Scientist: The target is an HNH endonuclease family protein from Nocardia nova, possibly a single domain of it: MPRAPRKCPAEGCETRITGRAYCPEHTEVWAGSTRGADDAEWRRVRLRVLDRDDGRCWMCRGDGADTVDHLTPKAAGGSDGLDNLAAIHDRAWPHCHRAKTALDRLAMARRWPPDRYRSAIGKLCSDLRKRREIGPR

The starting design is an 80-residue minibinder: MAARLAGGPFDAEVWIRALEEIADDEEGLDEFAEEVIERARRADPSPRERRVLSELIYALLFLGFRRNKDELEEALEELQ

This is the structural model for those sequences.
């Protein structure tokens, strides 16, 4: 379902956007990947994923996603390929990427079997949708 | 982990490793949660400090029931 365009919230920006948190020029760099040798290439990939997903967070399904998540983390062998990347909230409410990062660290540290990880991800997604619906305080 | 973490300079690696080392120790987790809450109450945490403390709180909440769950959730809201 298309959403009404709005002005990028960055100070002084007049660029119109729909589902994204910020326009491409004001999308913040995130630190979820290695310091890679090609920051420009990584920025281009991130913008492509945000465009592909229309700024919709893969976890809470709300608009305004402002970064990209590795579905399988790089520390666990996840690739930088587009099929392992999805739009997510980090700095934007409800901060899904912070919760996902914590869950991924626990799953790796405790060597969770795949079924347990999938169940935990499902529960986290449900909790994040509720958090989005309640709104920031 | 005898030394208290909340009284020292913030070092993300130290806090993350401490959690990983005690992940199966319920009493240690409760003590760690108290230290995270106390650190989160410090004035003006840096952006990195806020991010790491938020991740630690989420991890503590994922590990199961915490006797200080309400305080953890309050601290999380203040950090975000």
């Amino acid at each position: 379902m298309p959403r009404a365009p709005r002005k990028c919230p960055a100070e002084g920006c007049e660029t119109r956007i729909t589902g994204r948190a910020y326009c491409p020029e004001h999308t913040e760099v995130w630190a979820g990947s290695t310091r890679g040798a090609d920051d420009a290439e990584w920025r281009r990939v991130r913008l492509r994923v945000l465009d592909r997903d229309d700024g919709r967070c893969w976890m809470c399904r709300g608009d305004g996603a402002d970064t990209v998540d590795h579905l399988t983390p790089k520390a666990a062998g996840g690739s930088d390929g587009l099929d392992n990347l999805a739009a997510i909230h980090d700095r934007a409410w409800p901060h899904c990427h912070r919760a996902k990062t914590a869950l991924d660290r626990l799953a790796m540290a405790r060597r969770w079997p795949p079924d347990r990880y999938r169940s935990a991800i499902g529960k986290l997604c449900s909790d994040l949708r509720k958090r989005r619906e309640i709104g920031p305080r | 982990m005898a030394a208290r973490l909340a009284g020292g300079p913030f070092d993300a690696e130290v806090w993350i490793r401490a959690l990983e080392e005690i992940a199966d120790d319920e009493e240690g987790l409760d003590e760690f949660a108290e230290e995270v809450i106390e650190r989160a109450r410090r004035a003006d945490p840096s952006p990195r400090e806020r991010r790491v403390l938020s991740e630690l709180i989420y991890a503590l909440l994922f590990l199961g029931f915490r006797r200080n769950k309400d305080e953890l959730e309050e601290a999380l809201e203040e950090l975000q």

How does it sit on the target?

Colleague: The structures here are computed rather than measured, so every effect on binding is a prediction. The binder's third helix lies against an arginine-rich helix of the target. Binder Tyr58 rests on target Arg98 and Ala99, while binder Phe62 and Leu63 cover a patch of target leucines. Salt bridges link binder Asp24, Arg51, Glu55 and Glu77 to target Arg110, Asp90, Arg105 and Arg137, respectively.

Scientist: What is the verdict on the binder replacements E77R and Q80D together?

Colleague: Favourable; predicted binding goes up, and this mutant becomes the running best. Position 77, in the fourth helix, gives up its salt bridge to target Arg137 and hydrogen-bonds to the backbone of target Gly135 and Pro136. Terminal position 80 leaves target His95 and Arg131, and both new residues lie against target Trp93 and Pro136. Elsewhere, binder Glu13 and Ser54 gain contacts and Asp24 loses its salt bridge. Neither replacement can take sole credit.

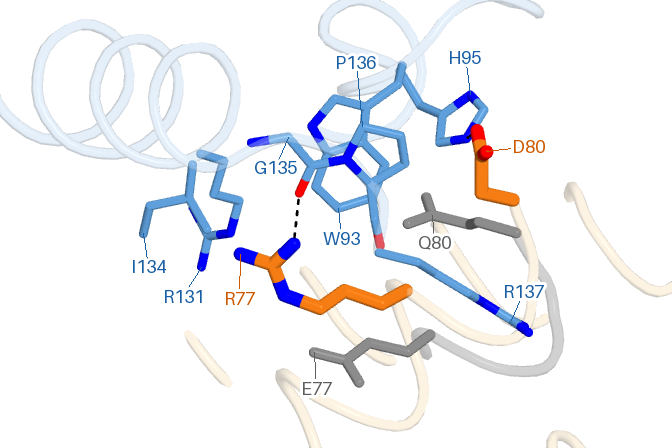
E77R and Q80D near target Trp93, His95, Pro136 and Arg137, with old side chains gray, new ones orange and target residues blue. Only one of the repeated predictions is pictured each time, with dashes for its possible hydrogen bonds; the text counts only contacts that most of the models share.

Scientist: Does L76F make the binder stick better?

Colleague: No, predicted binding is far worse. Binder Leu76, in the fourth helix, rests on target Trp93, whereas the mutant has no reliable placement. A rigid, larger ring may not fit where leucine does.

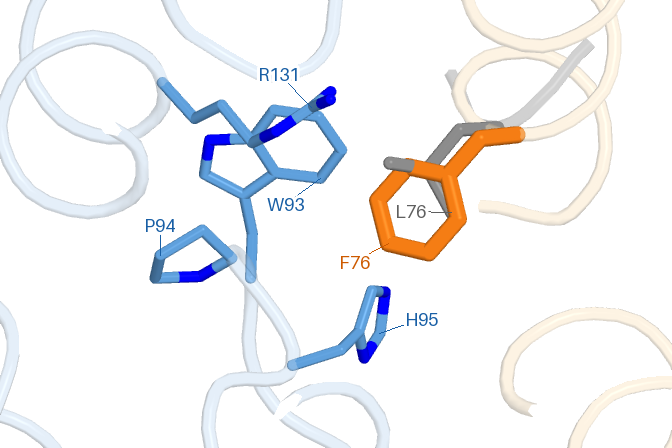
L76F beside target Trp93, Pro94, His95 and Arg131.

Scientist: Would a mutant with E55D and D80T be preferred over the running best?

Colleague: No, the running best is predicted to bind far better. Binder Glu55 touches target Arg98 and Thr101 and pairs with Arg105, while binder Asp80 meets target Trp93 and Pro136. Shortening one acid and removing the other leaves no convincing complex, and either could be responsible.

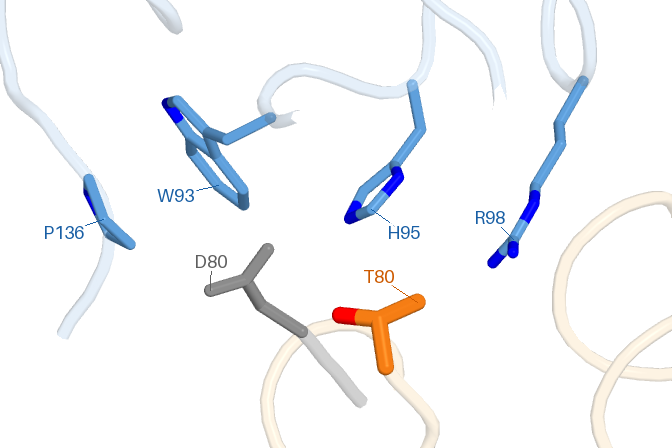
D80T near target Trp93, His95, Arg98 and Pro136.

Scientist: With E55D alone, does the binder hold on more firmly?

Colleague: No, far less firmly in the prediction, with no dependable binding arrangement. Aspartate keeps the charge but is one carbon shorter, which suggests that this third-helix position needs glutamate's reach toward target Arg98, Thr101 and Arg105.

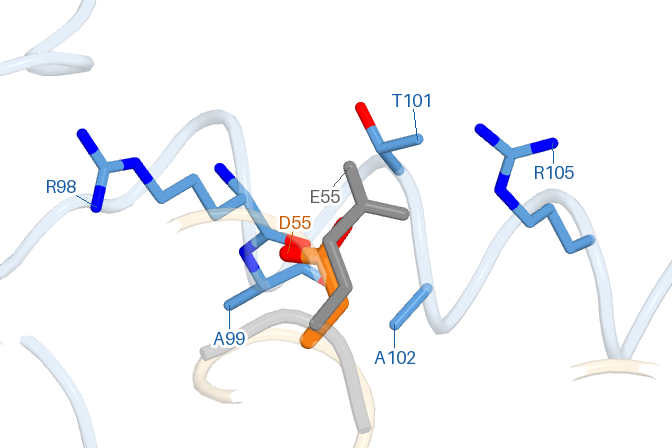
E55D laid onto the earlier pose, with target Arg98, Thr101 and Arg105.

Scientist: Were the binder to carry R77V, how would it fare?

Colleague: It is predicted to bind better, and it becomes the running best. Valine keeps arginine's packing against target Trp93 and Pro136 without the backbone hydrogen bonds. Binder Asp24 regains its salt bridge to target Arg110, while binder Glu13 loses one to target Arg105. Compact nonpolar contact seems sufficient here, and shedding a positive charge may suit so basic a surface.

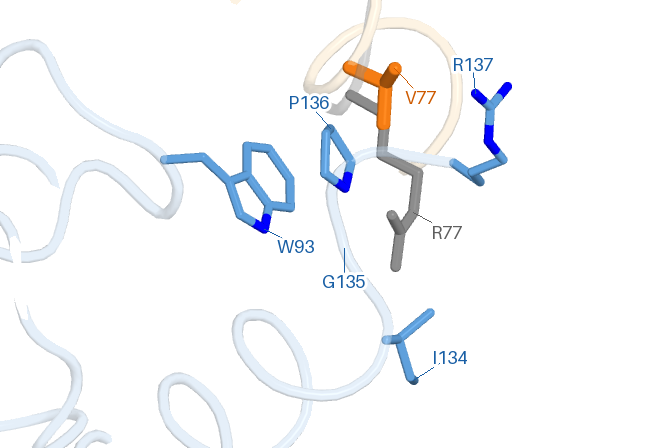
R77V beside target Trp93, Gly135, Pro136 and Arg137.

Scientist: How would you judge E20K?

Colleague: Unfavourable; expected binding drops sharply. Binder Glu20, in the first helix, lies against target Ala109, and with lysine the binder finds no clear seat. That small contact hardly explains the loss, though reversing the charge near target arginines might.

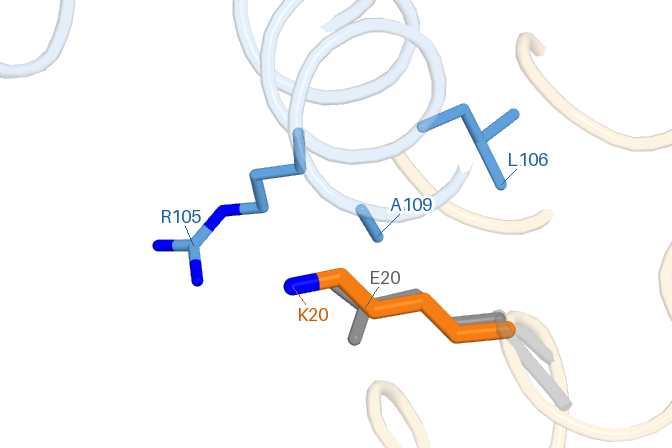
E20K laid onto the earlier pose, with target Arg105, Leu106 and Ala109.

Scientist: Do E55Y and E73Q together improve binding?

Colleague: No, they make predicted binding much worse. In the running best, binder Glu55 contacts target Arg98 and Thr101, and binder Glu73, in the fourth helix, forms a salt bridge with target Arg131. The mutant cannot be placed with confidence. Losing two acids beside arginines is a plausible cause, but their effects cannot be separated.

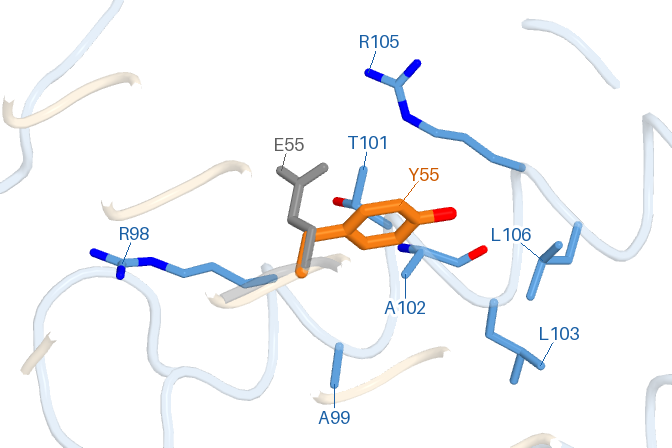
E55Y laid onto the earlier pose, with target Arg98, Thr101, Ala102 and Arg105.

Scientist: Would E20Y with A59K be preferred for engaging the target?

Colleague: No, the running best is expected to bind far better, and the mutant's position is unresolved. Tyrosine replaces the acid beside target Ala109. Binder Ala59, in the third helix, only grazes target Ala102 and Leu106, where a long, charged lysine may be hard to accommodate. Either replacement could do the damage.

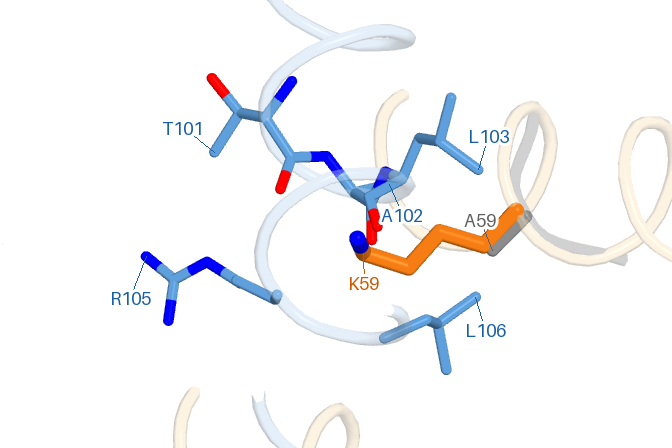
A59K laid onto the earlier pose, with target Ala102, Arg105 and Leu106.

Scientist: Does E20R give a firmer hold?

Colleague: No, the predicted hold is much weaker. No credible docking takes the place of binder Glu20's contact with target Ala109. Arginine behaves as lysine does here, which is consistent with repulsion from the target's positive charges or with a need for the acid itself.

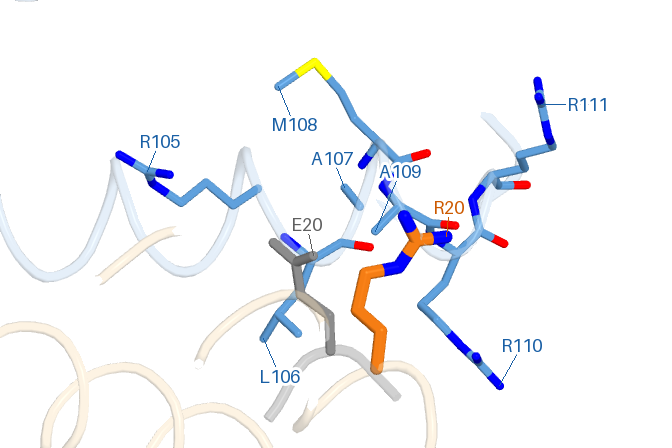
E20R laid onto the earlier pose, with target Arg105, Ala109, Arg110 and Arg111.

Scientist: How would a binder carrying Y58W and D80Q fare?

Colleague: Far worse than the running best, by prediction. Binder Tyr58 now hydrogen-bonds to the backbone of target Pro94 and touches target Ala99, Leu128 and Arg131. Binder Asp80 rests on target Trp93 and hydrogen-bonds to His95. The mutant has no trustworthy fit. Tryptophan may be too bulky, but this pair does not isolate it.

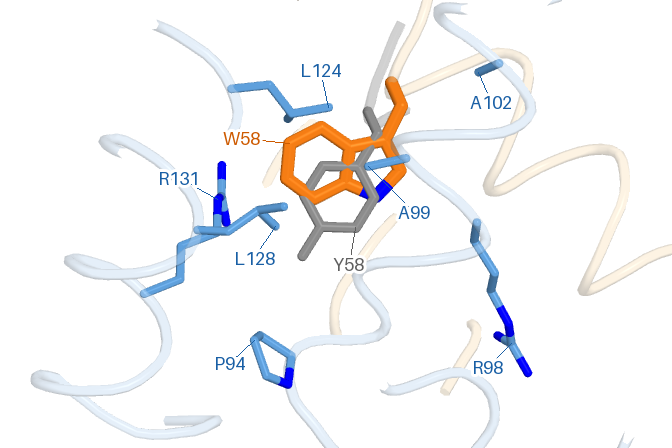
Y58W among target Pro94, Ala99, Leu128 and Arg131.

Scientist: What verdict would you give E55R?

Colleague: Unfavourable; modelled binding falls steeply, and no well-defined complex emerges. Binder Glu55 sits against target Arg98 and Thr101, so arginine would bring like charges together. Since aspartate also does badly, both length and charge probably matter.

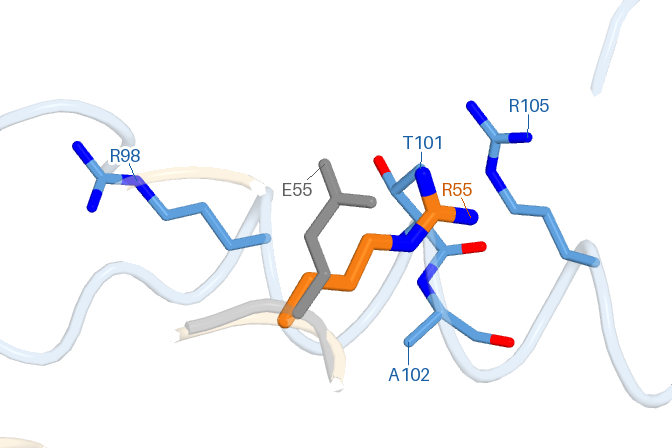
E55R laid onto the earlier pose, with target Arg98, Thr101 and Arg105.

Scientist: Does D80Q by itself help the binder stick?

Colleague: No, predicted binding is far worse, and the binder's placement becomes uncertain. Restoring the original glutamine removes the acid that touches target Trp93 and hydrogen-bonds to target His95. In this design, the binder's end seems to benefit from aspartate's charge or shorter length.

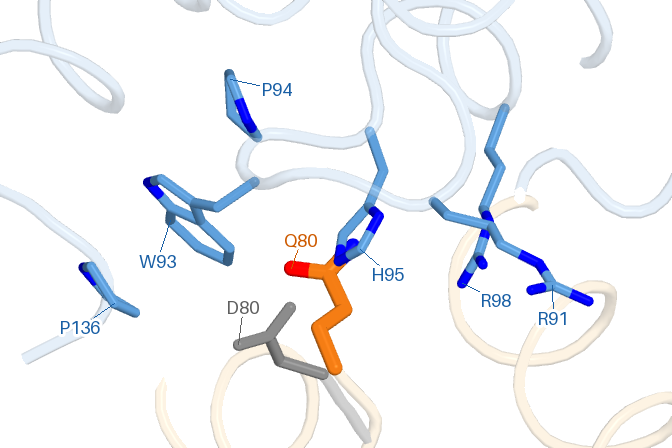
D80Q laid onto the earlier pose, with target Arg91, Trp93 and His95.

Scientist: Is the A23Q mutant preferable to the running best?

Colleague: No, the running best is computed to bind much better. Binder Ala23, in the loop after the first helix, tucks against target Arg110, while the glutamine mutant lacks a reliable orientation. There may be room for only a small side chain.

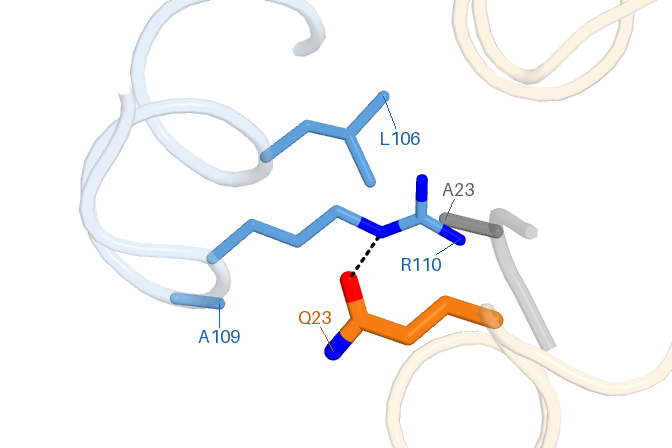
A23Q near target Leu106, Ala109 and Arg110.

Scientist: With Y58L, is the target held more firmly?

Colleague: Yes, far more firmly in the prediction, making this the running best. Position 58 loses its hydrogen bond to target Pro94 and its contacts with Leu128 and Arg131, and the leucine nestles against target Arg98 and Ala99. Binder Glu20 gains a backbone hydrogen bond with target Arg110, and binder Ala23 meets target Leu106. Target Arg98 loses packing from binder Arg51 and a hydrogen bond from binder Ser54, and binder Asp80 leaves target Trp93. A smaller nonpolar side chain may let the helices settle together better.

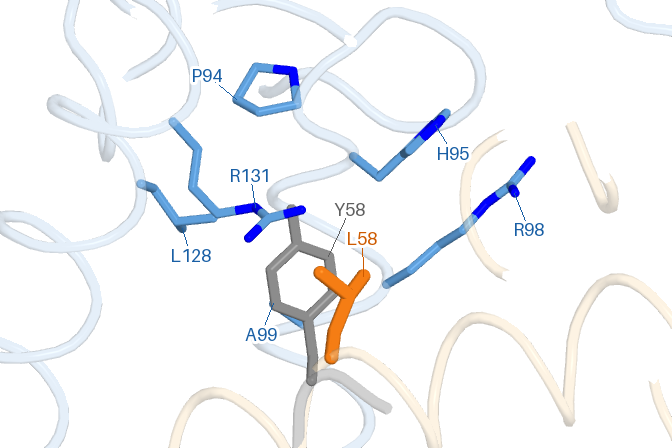
Y58L among target Pro94, Arg98, Ala99, Leu128 and Arg131.

Scientist: Were the binder to carry R51L, how would it compare?

Colleague: Predicted binding is about on par, so the running best keeps Arg51. This third-helix arginine forms a salt bridge with target Asp90 but sits near the like charge of target Arg98. Leucine trades both for packing against that Arg98, and the losses and gains may cancel.

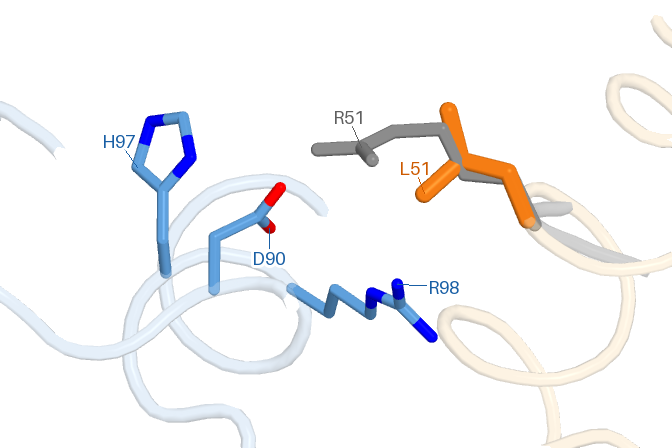
R51L near target Asp90, His97 and Arg98.

Scientist: What is your assessment of E20R with L61G?

Colleague: Unfavourable; computed binding goes down heavily, with no convincing arrangement. Binder Glu20 contacts target Ala109 and Arg110, while binder Leu61 just brushes target Arg131. Glycine could destabilize the third helix, but E20R is harmful alone in an earlier design and may be enough.

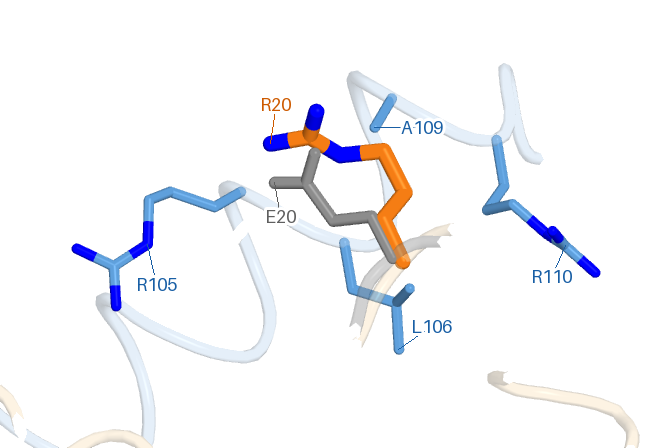
E20R laid onto the earlier pose, with target Arg105, Leu106, Ala109 and Arg110.

Scientist: Do E20W and L76F make the binder stick better?

Colleague: No, expected binding is much worse, and the mutant has no settled position. Large rings replace binder Glu20, beside target Ala109 and Arg110, and binder Leu76, against target Trp93. Because L76F does badly alone in an earlier design, tryptophan's share is unclear.

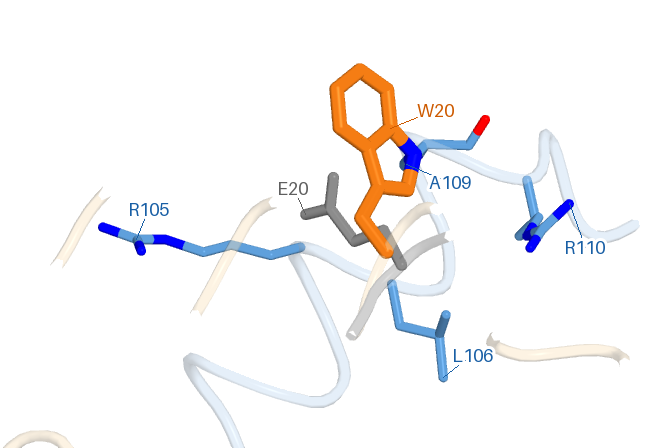
E20W near target Arg105, Leu106, Ala109 and Arg110.

Scientist: Which design is best overall?

Colleague: The one carrying Y58L, E77V and Q80D relative to the start. It is predicted to bind far better than the starting design, with a confidently modelled interface. Its sequence is: MAARLAGGPFDAEVWIRALEEIADDEEGLDEFAEEVIERARRADPSPRERRVLSELILALLFLGFRRNKDELEEALVELD

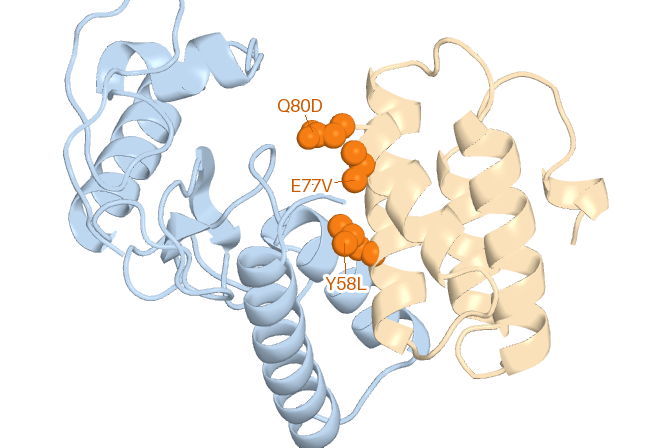
The whole final complex, with the target pale blue, the binder pale orange, and the Y58L, E77V and Q80D side chains as orange spheres.

Scientist: So what does this target want from a binder?

Colleague: The predictions favor a nonpolar centre bordered by acids. On the binder's third helix, Leu58 fits target Arg98 and Ala99 better than tyrosine does, while binder Phe62 and Leu63 cover target Leu103, Leu124 and Leu106. On the fourth helix, binder Leu76 meets target Trp93, and compact Val77 meets target Pro136 and Arg137.

Around that centre, they favor glutamate at binder positions 20 and 55, the latter reaching target Arg105, and a small alanine at 23. Binder Asp24 and Glu73 pair with target Arg110 and Arg131, though their value, like that of binder Phe62 and Leu63, is inferred from contacts. Aspartate beats glutamine at binder position 80 while Tyr58 is present, although it lies outside the final interface. Position 51 accepts arginine or leucine.

The predictions argue against positive charge at binder positions 20 and 55, a shorter acid at 55, and added bulk such as glutamine at 23 or phenylalanine at 76. They also favor letting a hydrogen bond go when a smaller nonpolar side chain appears to fit better, as at 58 and 77.